User: How does a nanobody grip a surface where acidic side chains and asparagines mingle with hydrophobic patches? Polar groups give up water on binding and need new partners. My target is the transcriptional regulator Spx from Chryseobacterium taklimakanense.

Target: MIKLLHNNTCSKSRDVFNYLNENNIEYELIDMVNEPLSAVEIKTVLHKLGIGIRDLVRTNEKVFVENYEGKDLSDDELLHLLEKHPELIQRPIVVKGSKAVIGRPLEKVKEFVEI

Starting nanobody: QVQLVESGGGLVQAGGSLRLSCAASGFTFSLYLQAWYRQAPGKQRELVAAISTGSSPFYADFVKGRFTISRGNAKNTVYLQMNSLSVEDTAVYYCATVPSSRRIRGRAYWGQGTQVTVSS

A model of the two together, with the target as the first chain:
Amino acid sequence: MIKLLHNNTCSKSRDVFNYLNENNIEYELIDMVNEPLSAVEIKTVLHKLGIGIRDLVRTNEKVFVENYEGKDLSDDELLHLLEKHPELIQRPIVVKGSKAVIGRPLEKVKEFVEI
Amino acid sequence: QVQLVESGGGLVQAGGSLRLSCAASGFTFSLYLQAWYRQAPGKQRELVAAISTGSSPFYADFVKGRFTISRGNAKNTVYLQMNSLSVEDTAVYYCATVPSSRRIRGRAYWGQGTQVTVSS
């Protein structure tokens, strides 16, 4: 089962959305903006991605640069930050079973879905 | 059986308007995101507009305020009002119903398309 963690304001997220639709791939859409991930869900995604939380944070976003850049945040503090500010989470994310990928570039998603 | 039937396409002069409709059956329409895609000859199919179950619209950048998507849940119908059409809008327009939230899983379902041709 494929899940697409989607942010509709992001062109790369829309590229993956369109790819899944055009190829009639079955998936569950998770609207990251209107249905934000909980801390537990974020931990699950990190485990499936095989990365640390710091690699999931979009450190170039205005809210992060203005309020948190240069601060020594713990992993738990970062986790709750991502829960509060979904725009800080790398997107899109494609989940398949026990594994996940960040869907940039689209070719990465094509390879991942075909496995 | 999911069925989506587009109508309202045709030939129109540049600057003109058309209203597309897509009648849906075979699923609970109000629970799905509805979308319009288009495909011009020799090009990939591209998203034009989408409308959430809560009737919040999204438009591709090239729409530039010219199109309006809406949905009538009581009539199981999605609409695309297209104004200020240009030759670049010539394409086959497809209605699609797609997964919308954690409670709805599936794949995209597509109509057969309706031709829109904009003459200069």

Reply: It has to match both shape and polarity. The starting model uses the CDR3 loop, with help from CDR2 and the framework. Numbering runs sequentially along each chain, without an antibody scheme. All structures and binding effects here come from computational prediction, not laboratory measurement.

User: For the first round, does G106A improve complementarity with the target?

Reply: No, predicted binding worsens. The binder's Gly106, in CDR3, forms a backbone-to-backbone hydrogen bond with target Tyr27, whereas the alanine variant cannot be placed reliably. Glycine may permit a backbone shape or close approach that a methyl group hinders. The starting design remains the parent sequence, the best so far, on which each round builds.

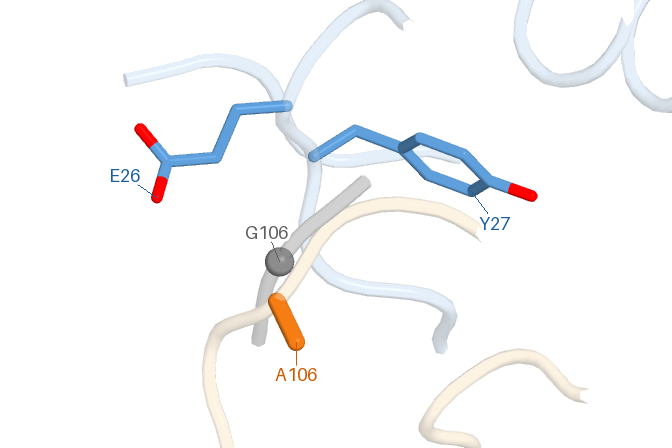
G106A near target Glu26 and Tyr27, with the old side chain gray, the new one orange and target residues blue. Dashes in these pictures mark polar contacts in a single prediction; the text goes by what most predictions agree on, which may be fewer bonds.

User: Is F58Y an upgrade over the parent sequence?

Reply: No, it's a predicted sideways move, so it isn't kept. In CDR2, Phe58 rests against target Asn8 and Arg14. Tyrosine retains only the Arg14 contact, and binder Arg105 loses its salt bridge to target Glu26. The added hydroxyl brings no apparent benefit.

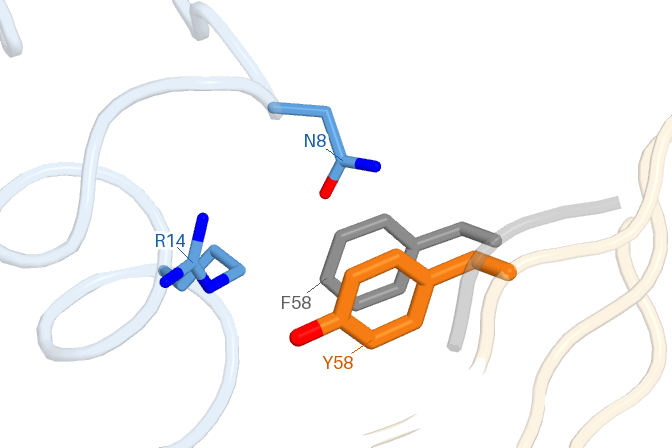
F58Y beside target Asn8 and Arg14.

User: Can you tell me whether V98A with P99A improves or worsens binding?

Reply: The pair worsens it in the model. In CDR3, Val98 contacts target Phe17 and Asn21, while Pro99 meets target Tyr27. With alanines, no dependable complex emerges. Lost hydrophobic surface or a looser loop could be responsible.

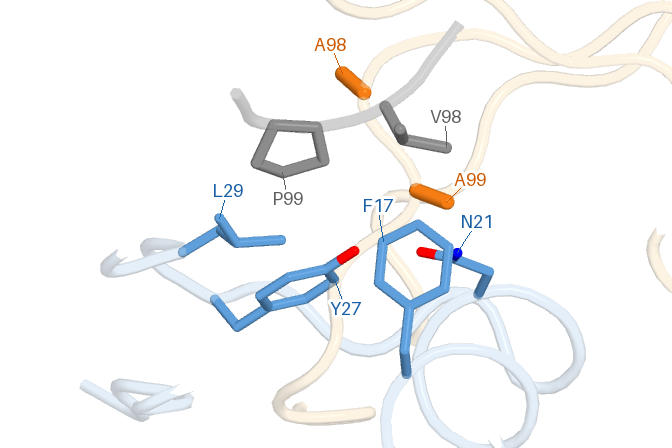
V98A and P99A laid onto the parent's pose, with target Phe17, Asn21 and Tyr27.

User: In terms of binding, is S101N with R102E an improvement or a regression?

Reply: A predicted regression. Binder Ser101 only grazes the target, but its CDR3 neighbour Arg102 lies against target Ile30, hydrogen-bonds to the Glu35 backbone and forms a salt bridge with Glu41. The variant's placement is uncertain. Repulsion between glutamates is plausible, though the asparagine may also contribute.

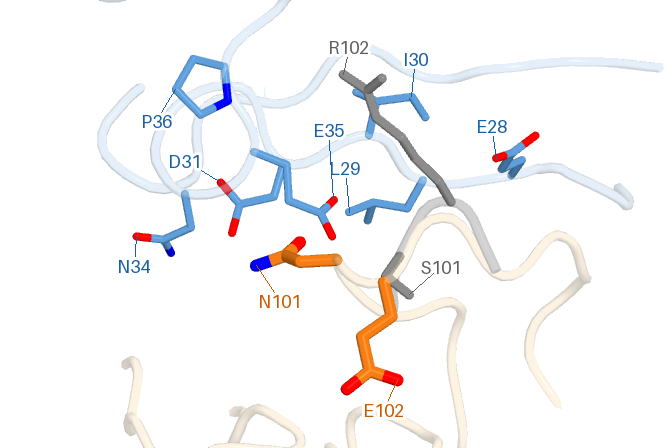
S101N and R102E overlaid on the parent's pose, near target Ile30 and Glu35.

User: Should I expect F58P with R102E to boost binding?

Reply: No, expect a decline. This removes the ring beside target Asn8 and Arg14 and again reverses the charge facing Glu41, leaving no convincing binding mode. Proline might also distort CDR2, so neither substitution takes the blame alone.

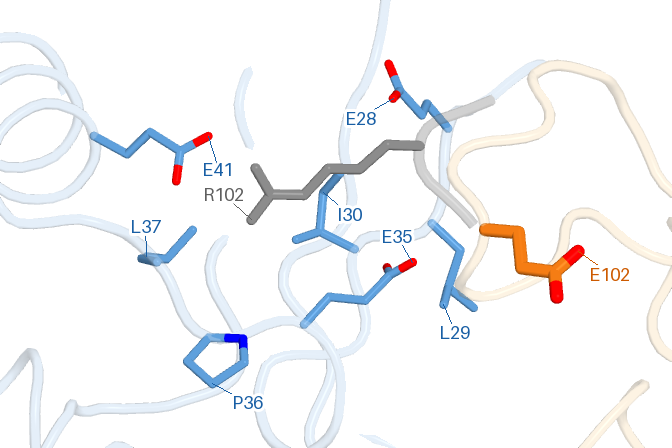
R102E overlaid on the parent's pose, near target Ile30, Glu35 and Glu41.

User: Does R102H improve complementarity at the interface?

Reply: No, predicted binding is about unchanged, and arginine stays. Histidine gives up arginine's contacts and merely brushes target Glu35. Elsewhere, binder Arg45 gains a salt bridge to target Glu22, while binder Arg105 loses its bridge to Glu26. The contacts don't fully explain why this costs so little.

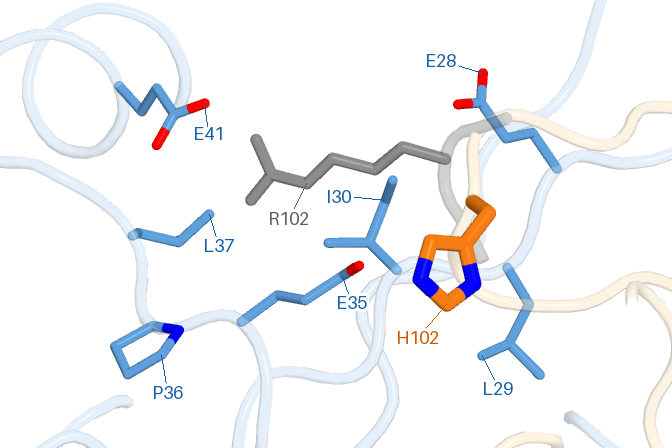
R102H with target Ile30, Glu35 and Glu41.

User: Is V98Q with R105V an upgrade over the parent sequence?

Reply: No, it's a computed downgrade. A polar amide replaces the valine against target Phe17, and CDR3 loses the arginine that touches target Met1 and pairs with Glu26. Either could explain why the model finds no trustworthy arrangement.

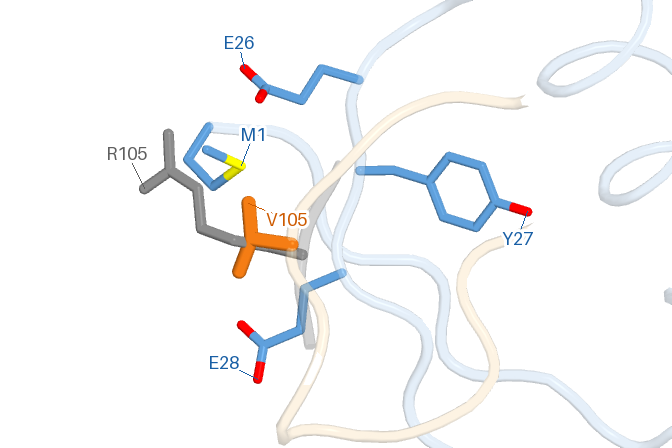
R105V near target Met1 and Glu26.

User: Can you tell me whether R102K improves or worsens binding?

Reply: Neither; it looks neutral in the prediction and isn't adopted. Lysine keeps the positive charge but only skims target Glu35, without the Ile30 contact or Glu41 salt bridge. This parent sequence apparently manages without them.

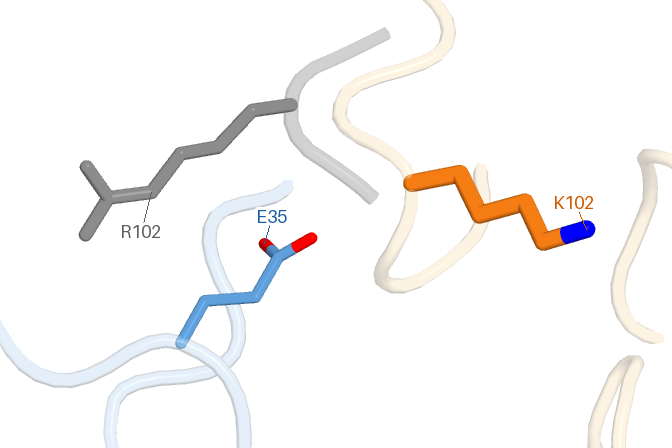
R102K near target Glu35, with the old binder laid onto the new pose.

User: Is the variant with F58D and P99W an improvement or a regression?

Reply: A regression in modelled binding, with no reliable placement. Aspartate might seem suited to target Arg14, but it sacrifices the ring resting there, while tryptophan may crowd target Tyr27 where proline fits. Their effects can't be separated.

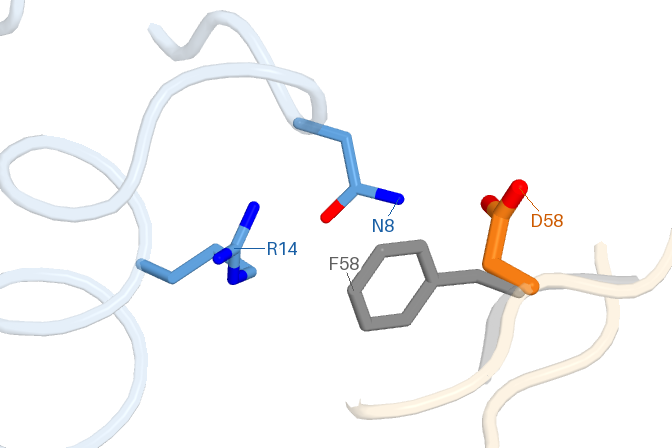
F58D overlaid on the parent's pose, beside target Asn8 and Arg14.

User: Should I expect V98Y with A108T to boost binding?

Reply: No, a decline is predicted. Val98 and Ala108, near opposite ends of CDR3, both touch target Asn21. Enlarging them together may crowd that area, although the variant's geometry is too uncertain to confirm it.

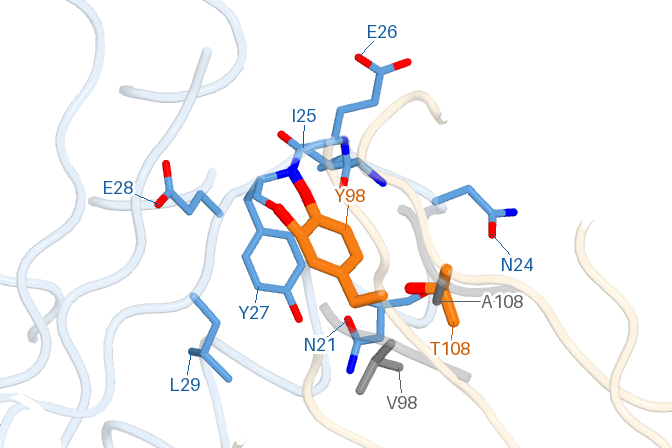
V98Y and A108T near target Asn21, Asn24 and Tyr27.

User: Does I104L with A108L improve complementarity?

Reply: Yes, predicted binding improves greatly, and this becomes the parent sequence. Locally, little changes: CDR3 position 104 still only grazes the target, and 108 still meets target Asn21. Elsewhere, binder Leu33 and Ser100 settle against target Leu29, and binder Ser52 hydrogen-bonds to target Asn34. Meanwhile, target Asn21 loses its hydrogen bond with Tyr37 and contact with Val98, and target Tyr27 loses Pro99. That suggests a resettled interface, without showing which substitution drives it.

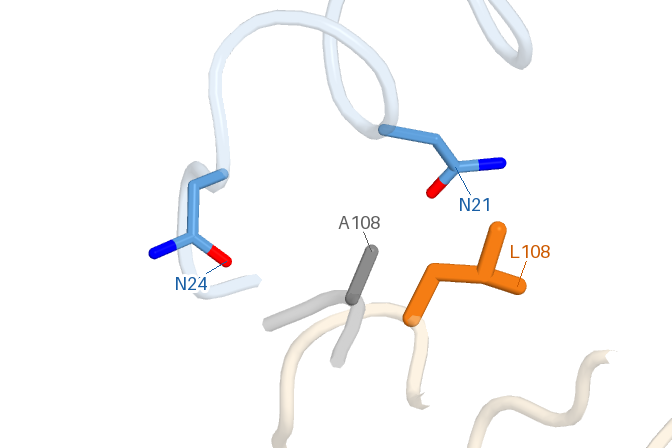
A108L beside target Asn21 and Asn24.

User: Is S52D an upgrade over this parent sequence?

Reply: No, it's a large predicted downgrade. The hydroxyl of Ser52, in CDR2, hydrogen-bonds to target Asn34, and with aspartate no credible complex forms. A negative charge near target Asp31 may be unwelcome.

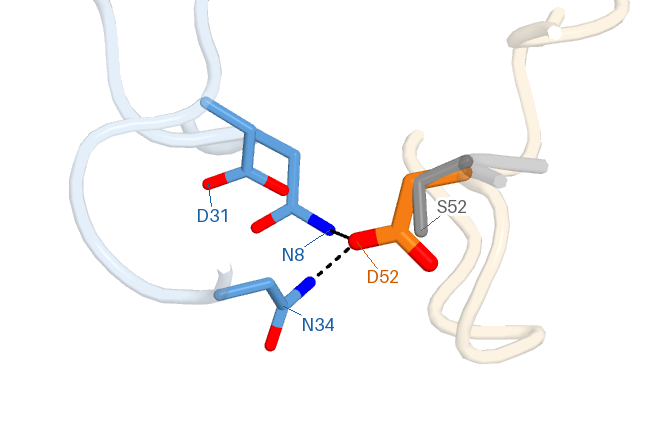
S52D with target Asn8, Asp31 and Asn34.

User: Can you tell me whether S101G improves or worsens binding?

Reply: It improves predicted binding and is carried forward. Serine lightly touches target Glu28, Leu29 and Glu35, whereas glycine makes a backbone-to-backbone hydrogen bond with Leu29. Its conformational freedom probably lets CDR3 align with that target strand. Binder Tyr37 also regains its bond to target Asn21, and binder Trp110 now contacts target Glu22.

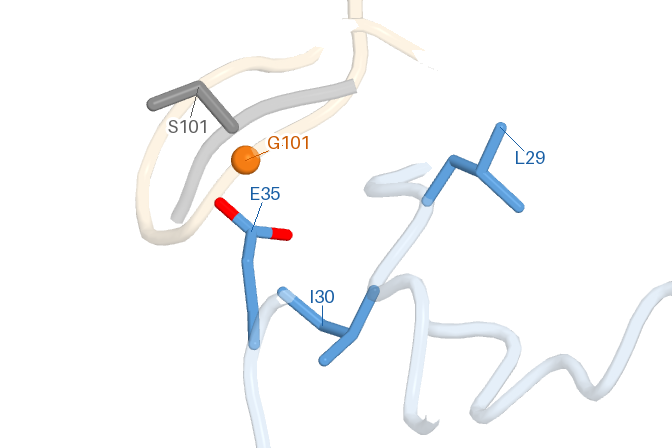
S101G beside target Leu29, Ile30 and Glu35.

User: In terms of binding, is F58I with R102K an improvement or a regression?

Reply: A severe predicted regression, with no settled binding mode. Isoleucine removes the flat ring against target Asn8 and Arg14. Lysine replaces an arginine that now bonds to the backbones of target Glu35 and Pro36, besides pairing with Glu41. Its earlier neutrality may not transfer to this parent sequence, so both substitutions are suspect.

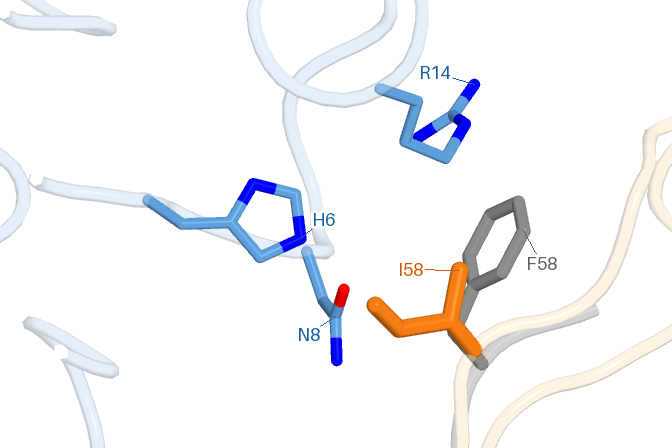
F58I overlaid on the parent's pose, near target His6, Asn8 and Arg14.

User: Should I expect R102N to boost binding?

Reply: No, expect a steep decline. The model cannot position this variant with confidence. Short, neutral asparagine probably cannot reproduce arginine's reach across target Ile30 to the Glu35 and Pro36 backbones, and it offers Glu41 no opposite charge.

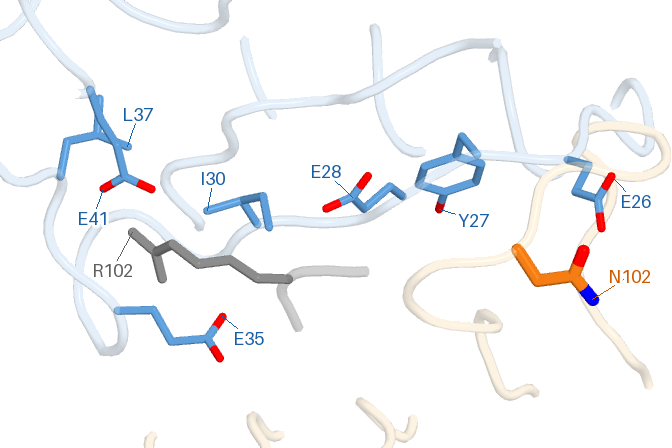
R102N overlaid on the parent's pose, near target Ile30, Glu35 and Glu41.

User: Does R102H improve complementarity in the current parent sequence?

Reply: No, computed binding worsens sharply. Histidine holds no lasting target contact, and the binder shifts: Val98 leaves target Tyr27, Ser100 leaves target Leu29, and Arg103 loses its backbone bond to target Glu28. The same substitution is neutral in the starting design, so the altered loop seems more dependent on arginine as an anchor.

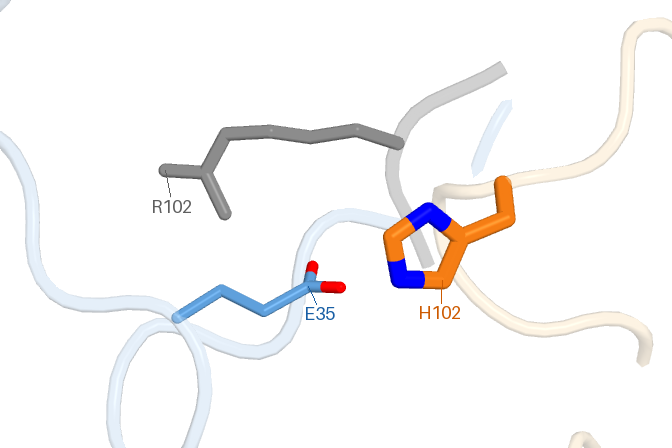
R102H near target Glu35, with the old binder laid onto the new pose.

User: Is L33I with S56Y an upgrade?

Reply: No, it's a major downgrade in the prediction. Leu33, in CDR1, nestles against target Phe17 and Leu29, while Ser56, in CDR2, hydrogen-bonds to target Asn34. The variant has no well-defined fit. Isoleucine's different branching or tyrosine's bulk could be at fault.

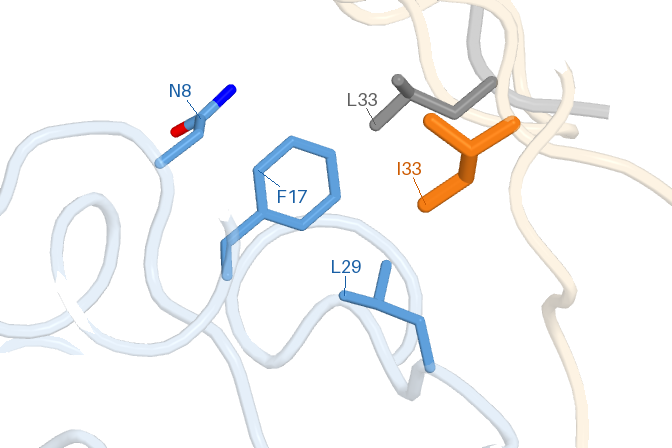
L33I with target Asn8, Phe17 and Leu29.

User: Can you tell me whether R103H with L104N improves or worsens binding?

Reply: It worsens predicted binding greatly, leaving the docking unresolved. Binder Arg103 bonds to target Glu28 through its own backbone, and Leu104 only skims target Tyr27 through Leu29. Direct side-chain contacts explain little here; a change in loop shape is possible.

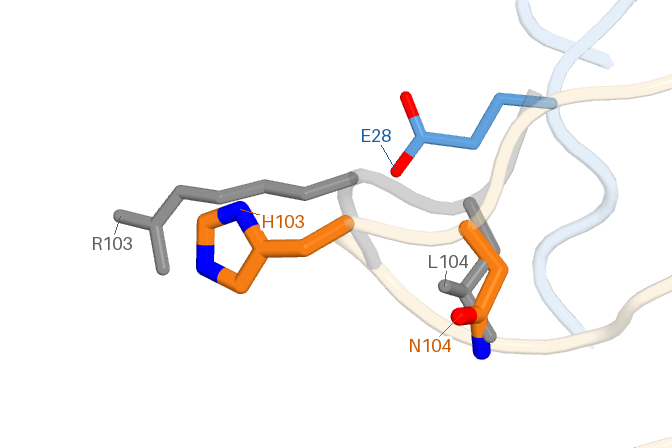
R103H and L104N near target Glu28.

User: In terms of binding, is L108A an improvement or a regression?

Reply: A predicted improvement, and it's kept. The restored alanine touches target Asn21, as leucine does. Framework Trp110 gains contact with Asn21 and a hydrogen bond to its backbone, and framework Arg45 meets target Glu22, although binder Val98 leaves target Phe17. The smaller side chain may let the framework sit closer.

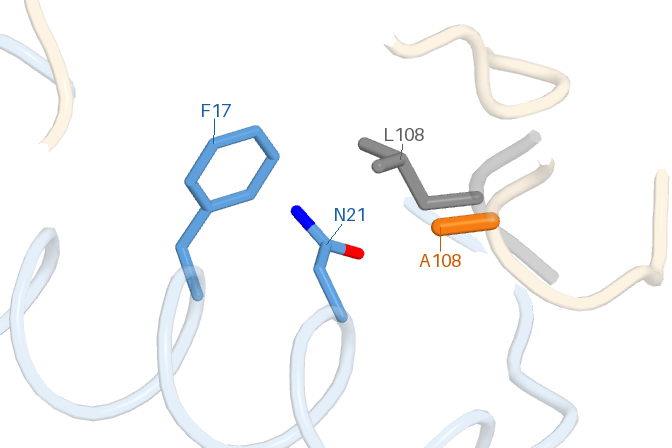
L108A beside target Phe17 and Asn21.

User: Which design ranks best overall?

Reply: The one carrying S101G and I104L: QVQLVESGGGLVQAGGSLRLSCAASGFTFSLYLQAWYRQAPGKQRELVAAISTGSSPFYADFVKGRFTISRGNAKNTVYLQMNSLSVEDTAVYYCATVPSGRRLRGRAYWGQGTQVTVSS

Its predicted binding is far better than the start's, and its interface is modelled with confidence. Since undoing A108L helps, I104L probably accounts for that pair's gain, though it is never tried alone.

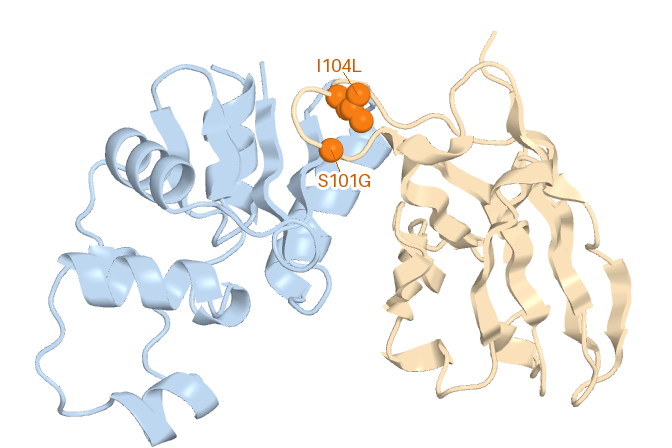
The final complex, with the target pale blue, the binder pale orange and side chains differing from the start as orange spheres.

User: So what does this target want from a binder?

Reply: The predictions favor a CDR3 whose backbone hydrogen-bonds along target Tyr27, Glu28 and Leu29, with glycine at binder positions 101 and 106. They favor long, positive side chains facing the acids: Arg102 toward target Glu41 and, less certainly, Arg105 toward Glu26 and Glu28. Binder Leu33 and Val98 cover target Phe17 and Tyr27, and an aromatic ring at 58 rests on target Arg14. Leucine appears to suit 104, while a small Ala108 seems to help framework Tyr37, Arg45 and Trp110 engage the target helix around Asn21.

They disfavor aspartate at 52, alanine at 106 and, once the loop carries Gly101 and Leu104, histidine or asparagine at 102. Acidic residues at 102 and nonaromatic ones at 58 also look risky, though that evidence comes only from paired substitutions.